Mutations in a nanobody designed against a DUF427 domain-containing protein

Target, a DUF427 domain-containing protein: MKAIWNDVVIAESNDTVEVEGNHYFPFDSIKQEYFKKTDLTTFCGWKGMANYYSVNVNGKINKDCAWYYAKPNDAASKIKGMVAFWNGIKIK

Starting nanobody, numbered sequentially along the chain: QVQLVETGGGLVQPGGSLRLSCTASGFTSDNYLDNWVRQAPGKGLEWLSGINSDGTRTYYVDSVKGRFTISRDNAKNTLYLQMNSLQPDDTAVYFCAREVYPEGNTALGEHYWGQGTQVTVSS

Folding the sequences together gives this model.
């Protein structure tokens, strides 16, 4: 499975986990040079507090387009630190 | 106008049971997660349990597994929390909350809250 921004593969793994229709990529499968942590946080009741990345590929920035749970609630422990994408990131 | 209304709170003795209800009205999306959350005196919000809109997936914090059961009756637009084996540290205001997901990001839910119902466990 691949995550693509600006025609570049920014994450690729066969070990993704699907939760609620979102595909979570292992942290070691992301190309970290494209990712920058942001200050956005959001809350999901059963998963906990999400933190966000922006992705910059060749100067094309997608702000807050990726999230992860650093300290998920126990019910979501299997996706701890894994990265999911939205806001125009293509998943193939 | 969207609304969530909790009922069923009250005073129970330790070891007792209560069933909380939450009736939803005015919502038009079927892409949501319903939750029970509590707030003990002087403490922050504690998420307890969640259920998806068709009732096929349920989630619990470990501290209530085996004692609390979340369920729903979609014909009545009602969410339930069956609470058994209640102890004094279960004393809190209990809220139902709905997270509505208008986009493909299940971390970016729009949150709606009920007014809360008091549960007091004391002899």
């Amino acid at each position: 499975m691949k995550a693509i921004w600006n025609d570049v593969v920014i994450a690729e793994s066969n070990d993704t986990v699907e939760v609620e229709g979102n595909h979570y990529f292992p942290f070691d499968s992301i190309k970290q040079e494209y990712f920058k942590k942001t200050d956005l946080t959001t809350f999901c009741g059963w998963k906990g507090m999400a933190n966000y990345y922006s992705v910059n590929v060749n100067g094309k920035i997608n702000k807050d387009c990726a999230w992860y749970y650093a300290k998920p609630n126990d019910a979501a422990s299997k996706i701890k630190g894994m990265v999911a994408f939205w806001n125009g990131i293509k998943i193939k | 106008q969207v609304q969530l209304v909790e009922t069923g709170g009250g005073l129970v003795q330790p070891g007792g049971s209560l069933r909380l209800s939450c009736t939803a009205s005015g919502f038009t999306s079927d892409n949501y997660l319903d939750n029970w959350v509590r707030q003990a005196p002087g403490k922050g919000l504690e998420w307890l349990s969640g259920i998806n809109s068709d009732g096929t997936r349920t989630y619990y914090v470990d501290s209530v597994k085996g004692r609390f059961t979340i369920s729903r009756d979609n014909a009545k637009n009602t969410l339930y929390l069956q609470m058994n084996s209640l102890q004094p540290d279960d004393t809190a205001v209990y809220f139902c909350a709905r997270e509505v997901y208008p986009e493909g990001n299940t971390a970016l839910g729009e949150h709606y809250w009920g007014q809360g119902t008091q549960v007091t466990v004391s002899s």

All structures and effects described here were predicted by computation, and none was measured in an experiment.

(1) Binder aspartate 30 in CDR1 and threonine 106 in CDR3 were both mutated to serine. The starting design could not be placed reliably on the target, so neither residue had assignable contacts. Predicted affinity was essentially unchanged. The mutant's placement was also uncertain, and the starting design remained the parent.

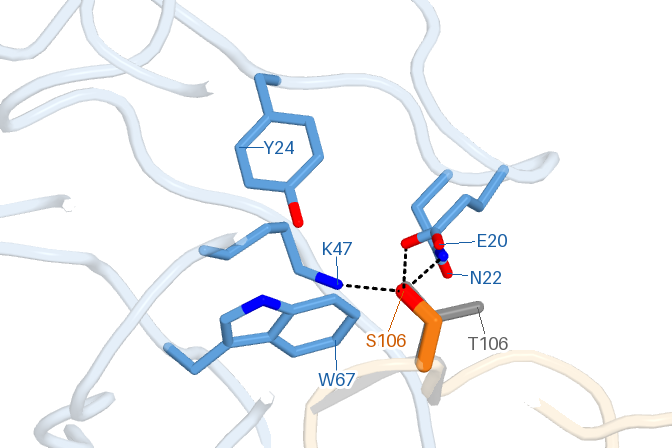
Threonine 106 to serine near target Glu20, Asn22 and Lys47, with the old side chain in gray, the new one in orange and target residues in blue. Only one of the repeated predictions is pictured each time, with dashes for its possible hydrogen bonds; the description keeps to bonds found in a majority of the models.

(2) Asparagine 105 in CDR3, whose contacts were likewise undefined, was mutated to histidine. The mutant ranked about level with the parent and was not retained. It did adopt a defined pose, in which His105 hydrogen-bonded to target Tyr52 and lay against Tyr52, Trp67 and Trp86. A polar ring plausibly suited this aromatic patch, although it brought no predicted gain.

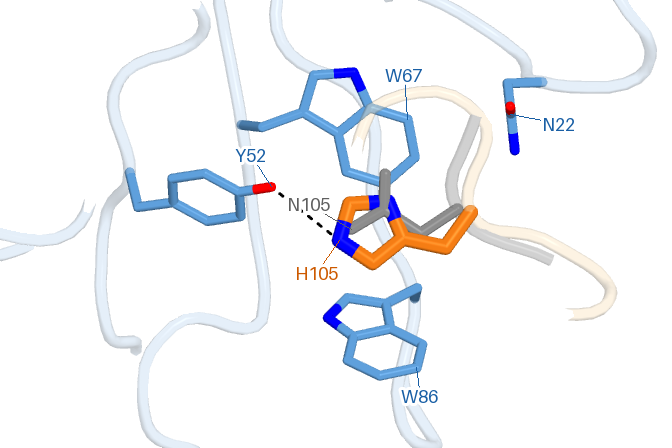
Asparagine 105 to histidine, with target Asn22, Tyr52, Trp67 and Trp86.

(3) Tyrosine 59 to asparagine in CDR2 was combined with glutamate 103 to aspartate in CDR3, neither original residue having known partners. The predicted effect was negative, and the pair was dropped. No reliable pose emerged to explain the loss or to divide it between the mutations.

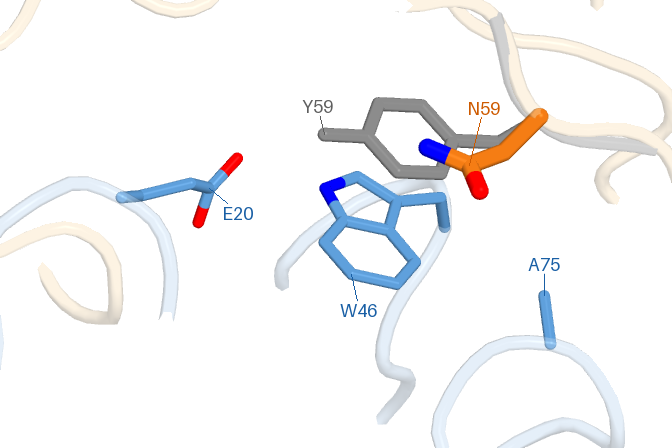
Tyrosine 59 to asparagine, with target Glu20, Trp46 and Ala75.

(4) Alanine 107 in CDR3, also without defined contacts, was mutated to tyrosine. Predicted affinity decreased, so alanine was kept. The loop may have lacked room for an aromatic ring in place of a methyl group, but the mutant's position was too uncertain to show this.

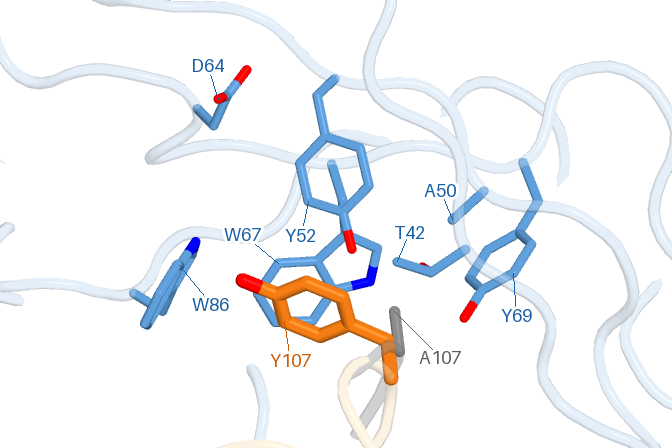
Alanine 107 to tyrosine, with target Thr42, Tyr52, Trp67 and Tyr69.

(5) Glutamate 103 was mutated to aspartate alone, in the same unplaced parent. The predicted effect was neutral, and the parent was kept. Shortening the acidic side chain did not settle the pose. By comparison, the loss in mutant 3 more likely came from replacing binder Tyr59, or from the combination.

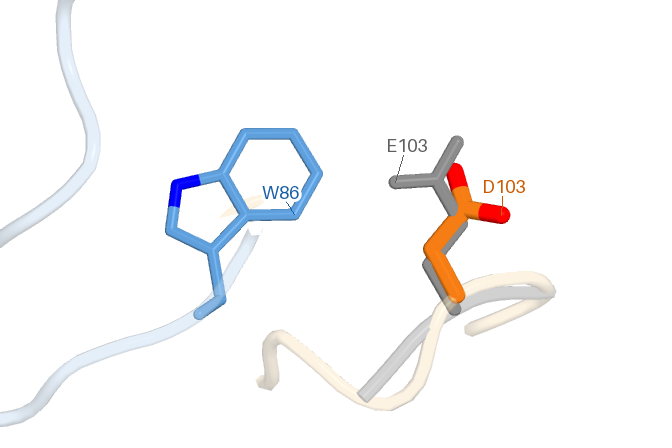
Glutamate 103 to aspartate, with target Trp86.

(6) Leucine 108 in CDR3, which had no assignable partners, was mutated to glycine. This was expected to enhance affinity, and the mutant became the parent. The nanobody now had a defined pose, with Gly108 only grazing target Thr42 and Tyr52. Since glycine offered so little contact, the benefit probably came from removing bulk or freeing the backbone, which would let neighboring loop residues reach the target.

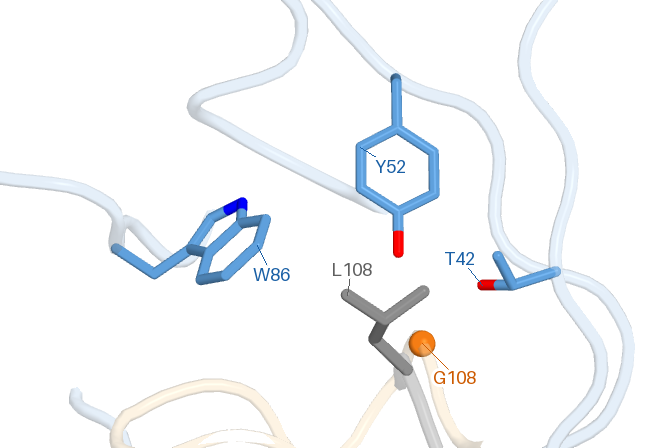
Leucine 108 to glycine, with target Thr42, Tyr52 and Trp86.

(7) Arginine 57 in CDR2, which made no persistent contact with the target, was mutated to glutamate. Predicted affinity stayed about the same, and the mutation was not carried forward. Glu57 found no lasting partner either, which may explain why reversing the charge mattered so little.

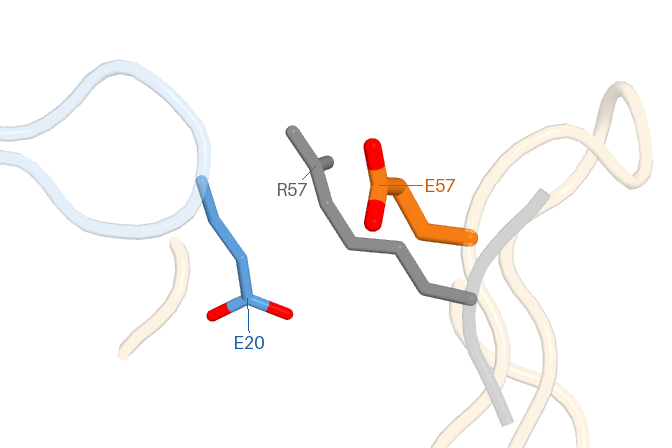
Arginine 57 to glutamate, with target Glu20.

(8) In CDR3, asparagine 105 was mutated to arginine and histidine 111 to alanine. Asn105 had rested against target Trp67 and Trp86, while His111 had contacted target Phe43 and hydrogen-bonded to its backbone. The mutant ranked lower and was discarded. It could no longer be placed with confidence. A long cation might have fitted poorly against the tryptophans, and alanine could not supply the histidine's side-chain hydrogen bond, but the two effects were not separated.

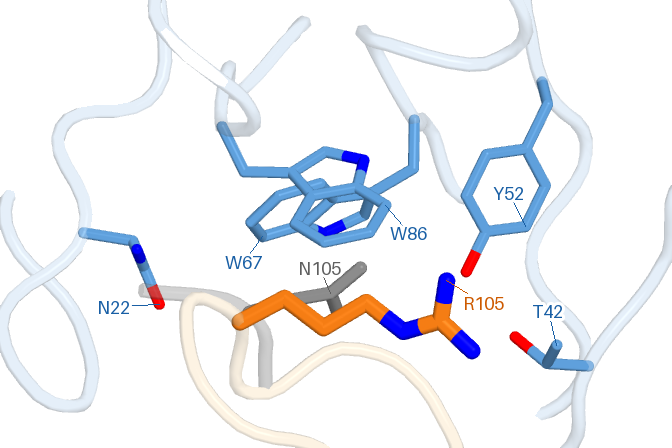
Asparagine 105 to arginine, with target Tyr52, Trp67 and Trp86.

(9) Tyrosine 101 to arginine was paired with glutamate 103 to lysine, both in CDR3. The original residues had only brushed target Cys44 and Trp86, respectively. Predicted affinity increased greatly, making this mutant the parent. Arg101 formed a salt bridge with target Glu20, despite the nearby positive charge of target Lys47, while Lys103 remained in marginal contact with Trp86. Hydrogen bonds shifted along the loop: binder Asn105 gained one to target Tyr52, the Ala107 backbone switched from target Thr42 to Tyr69, and the Gly109 backbone replaced His111 in bonding to the target Phe43 backbone. Binder Thr106 lost its bond to Glu20. The salt bridge offered the simplest explanation, although neither mutation was tested alone.

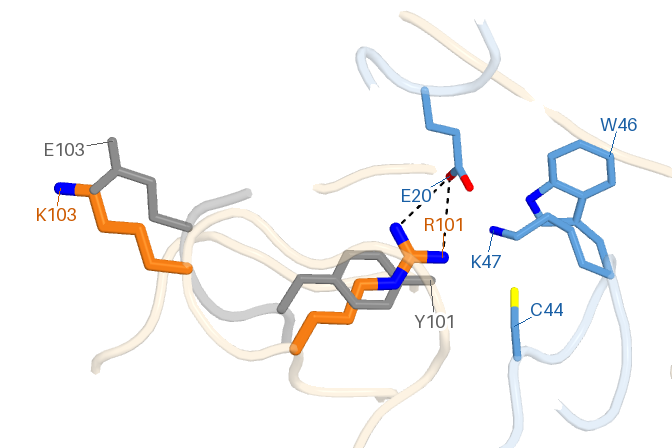
Tyrosine 101 to arginine and glutamate 103 to lysine, with target Glu20, Cys44, Trp46 and Lys47.

(10) Asparagine 105 was mutated to proline and threonine 106 to serine. In the parent's CDR3, Asn105 had hydrogen-bonded to target Tyr52 and lain against Trp67 and Trp86. Thr106 had contacted target Glu20 and hydrogen-bonded to Asn22 and, through its own backbone, to Lys47. The predicted effect was strongly negative, and the parent was retained. Pro105 kept the tryptophan contacts without the Tyr52 bond, and Ser106 kept the hydrogen bonds without the Glu20 contact. Binder Pro102 also left target Trp86 and binder Gly104 lost its backbone bond to Asn22, although framework Trp47 gained contact with target Ala75. Proline may have distorted the loop, but the missing threonine methyl could also have mattered.

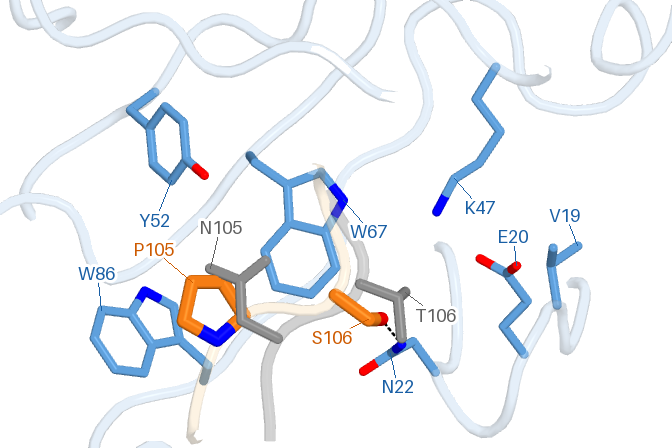
Asparagine 105 to proline and threonine 106 to serine, with target Glu20, Asn22, Tyr52, Trp67 and Trp86.

(11) Glutamate 99 to threonine was combined with glycine 109 to glutamate in CDR3. Glu99 had packed against target Cys44 and hydrogen-bonded to the Gly45 backbone, and Gly109 had bonded backbone to backbone with target Phe43. The pair was expected to reduce affinity sharply and was dropped. No dependable pose remained. Threonine may have been too short to reach Gly45, or a charged side chain at 109 may have hindered the close backbone approach.

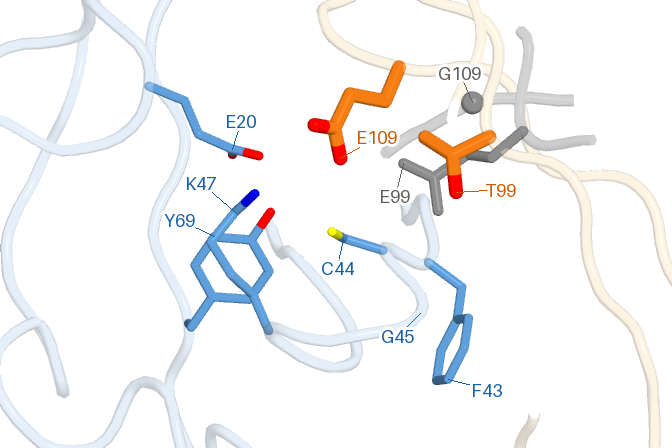
Glutamate 99 to threonine and glycine 109 to glutamate, with target Phe43, Cys44 and Gly45.

(12) Alanine 107 was mutated to leucine and histidine 111 to asparagine, again in CDR3. Ala107 had touched target Trp67 and made a backbone hydrogen bond to Tyr69, while His111 had rested on target Phe43. This mutant ranked far lower and was set aside. Its contacts could not be assigned. Crowding at 107 would agree with the tyrosine result in mutant 4, but loss of the histidine ring, shared with mutant 8, was also a plausible cause.

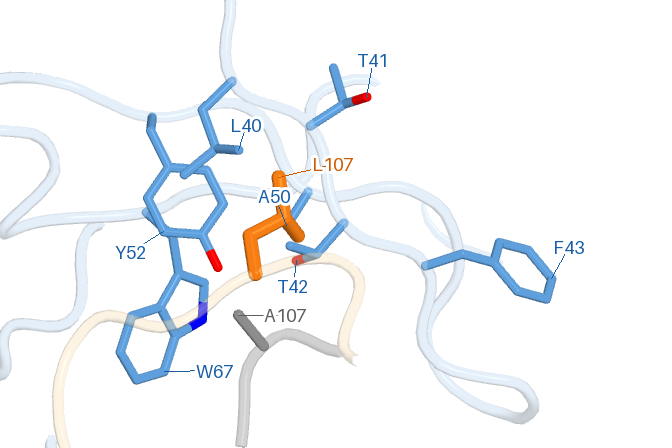
Alanine 107 to leucine, with the mutant overlaid on the parent's pose, near target Thr42, Phe43, Tyr52 and Trp67.

(13) Arginine 57 to glutamate in CDR2 was combined with proline 102 to tryptophan in CDR3. In this parent, Arg57 had contacted target Glu20, and Pro102 target Trp86. The predicted effect was positive, and both mutations were carried forward. Trp102 spanned target Thr42 and Trp86, whereas Glu57 had no stable partner. The binder's Thr106 backbone gained a hydrogen bond to target Asn22, its Ala107 backbone returned from target Tyr69 to Thr42, and His111 took over from Gly109 in bonding to the target Phe43 backbone. Broader packing by the indole ring seemed the likelier cause, since Glu57 had been neutral in mutant 7, though in a different parent.

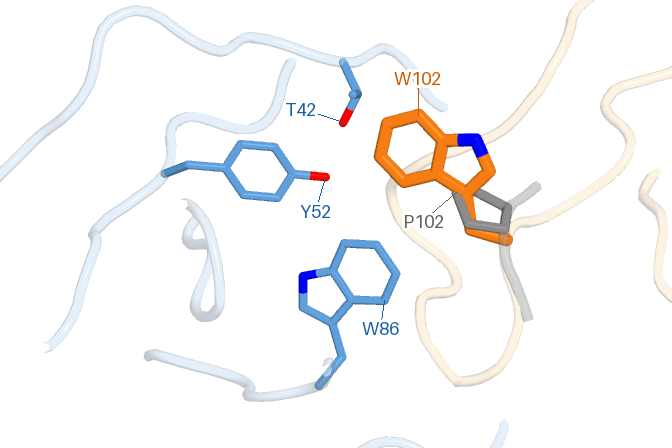
Proline 102 to tryptophan, with target Thr42, Tyr52 and Trp86.

(14) Alanine 107 in CDR3 was mutated to glycine. It had packed against target Trp67 while its backbone hydrogen-bonded to Thr42. No appreciable change in affinity was predicted, and alanine stayed. Gly107 lost the Trp67 contact but bonded through its backbone to both Thr42 and Tyr69. The binder's Thr106 backbone also reached Tyr69, and Gly109 again replaced His111 at the target Phe43 backbone. The added backbone bonding may have offset the lost methyl packing.

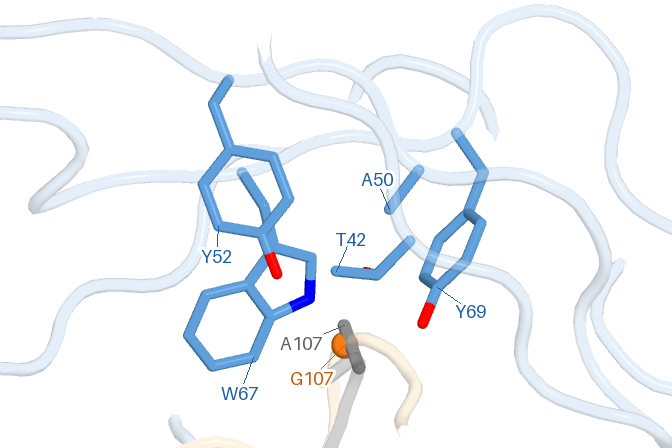
Alanine 107 to glycine, with target Thr42, Trp67 and Tyr69.

(15) Arginine 101 was mutated to tyrosine and tryptophan 102 to proline, restoring the starting residues. Arg101 had formed the salt bridge with target Glu20, and Trp102 had covered target Thr42 and Trp86. Predicted affinity decreased steeply, so the parent was kept. Tyr101 merely skimmed target Cys44, and Pro102 contacted only Trp86. The result supported a joint contribution from the charge pair and the indole packing, for which the remaining binder Lys103 and Glu57 did not compensate.

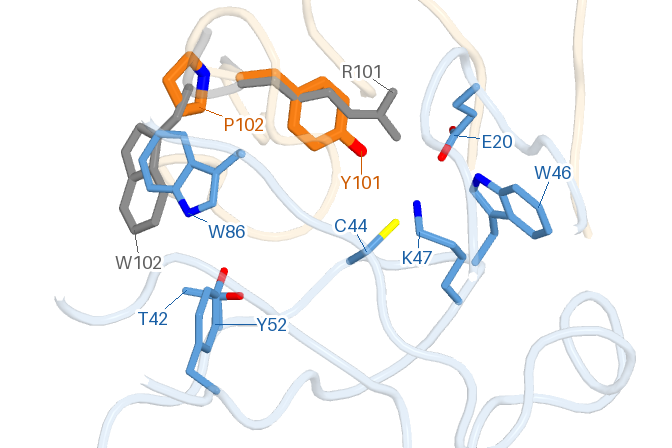
Arginine 101 to tyrosine and tryptophan 102 to proline, with target Glu20, Thr42, Cys44 and Trp86.

(16) Glycine 108 in CDR3, in light contact with target Thr42 and Tyr52, was mutated back to leucine. This was expected to reduce affinity greatly, and glycine was retained. Leu108 settled against target Trp86, while binder Trp102 lost its contact with Thr42. Leucine probably competed for space with the rest of the loop, consistent with mutant 6, so an added hydrophobic contact came at a net cost.

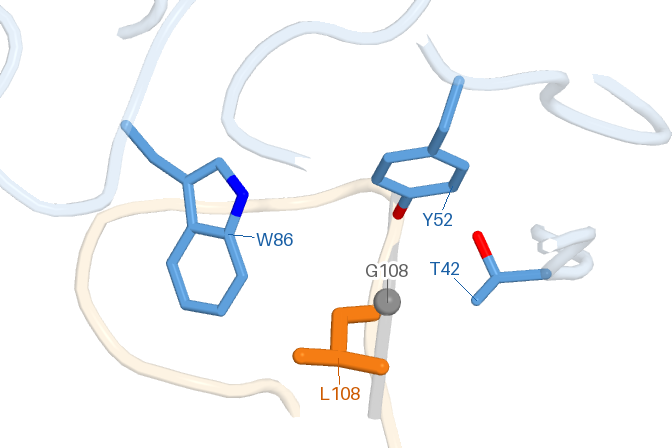
Glycine 108 to leucine, with target Thr42, Tyr52 and Trp86.

(17) In CDR1, leucine 33 was mutated to tryptophan and asparagine 35 to isoleucine. Leu33 had lain against target Trp46, and Asn35 had scarcely reached target Gly45. The mutant ranked much lower and was not adopted. Trp33 still contacted Trp46, and Ile35 met target Phe43. However, framework Trp47 exchanged target Trp46 for Phe43, and binder His111 lost its packing against Phe43. The bulkier, hydrophobic pair apparently disturbed existing contacts, though neither mutation was isolated.

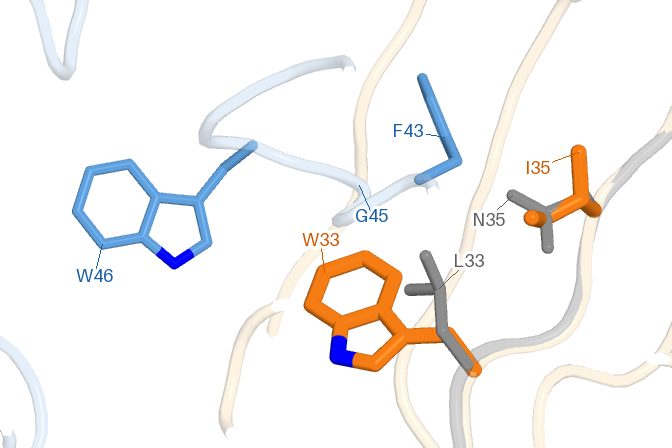
Leucine 33 to tryptophan and asparagine 35 to isoleucine, with the parent overlaid on the mutant's pose, near target Phe43, Gly45 and Trp46.

The best design overall was mutant 13, which ranked far higher than the starting nanobody and had a confidently predicted interface. It carried arginine 57 to glutamate, tyrosine 101 to arginine, proline 102 to tryptophan, glutamate 103 to lysine and leucine 108 to glycine.

Final nanobody: QVQLVETGGGLVQPGGSLRLSCTASGFTSDNYLDNWVRQAPGKGLEWLSGINSDGTETYYVDSVKGRFTISRDNAKNTLYLQMNSLQPDDTAVYFCAREVRWKGNTAGGEHYWGQGTQVTVSS

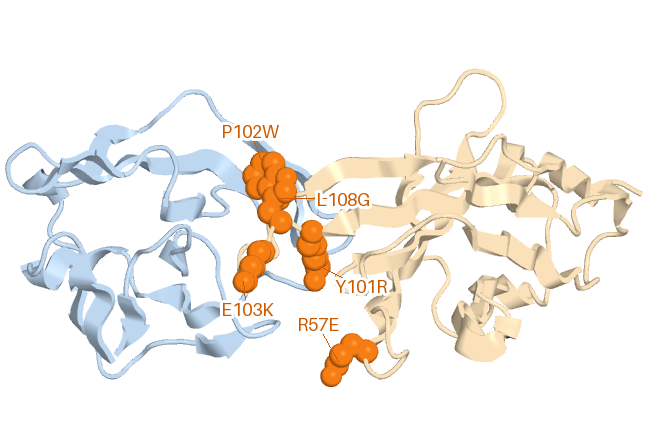
The whole final complex, with the target in pale blue, the binder in pale orange and side chains that differ from the start as orange spheres.

For this target, the predictions favored an interface carried mainly by CDR3. They favored a cation at binder position 101, paired with target Glu20, together with a broad aromatic ring at 102 over target Thr42 and Trp86. Compact polar residues followed: binder Asn105 bonded to target Tyr52 beside Trp67 and Trp86, while binder Gly104 and Thr106 bonded to target Asn22, with Thr106 also reaching Glu20 and Lys47. Small residues were preferred next, alanine or glycine at 107 and glycine at 108. At the ends of the loop, Glu99 and His111 supplied hydrogen bonds to the target backbone at Gly45 and Phe43, respectively. Outside CDR3, binder Leu33, Trp47 and Tyr59 provided hydrophobic packing around target Trp46. Binder Glu57 and Lys103 made little or no contact and had no demonstrated benefit of their own.

The predictions disfavored bulky side chains at 107 and 108, and the larger hydrophobic pair at 33 and 35. On the less direct evidence of double mutants, they also argued against proline or arginine at 105, glutamate at 109, and the replacement of binder Tyr59, Glu99 or His111.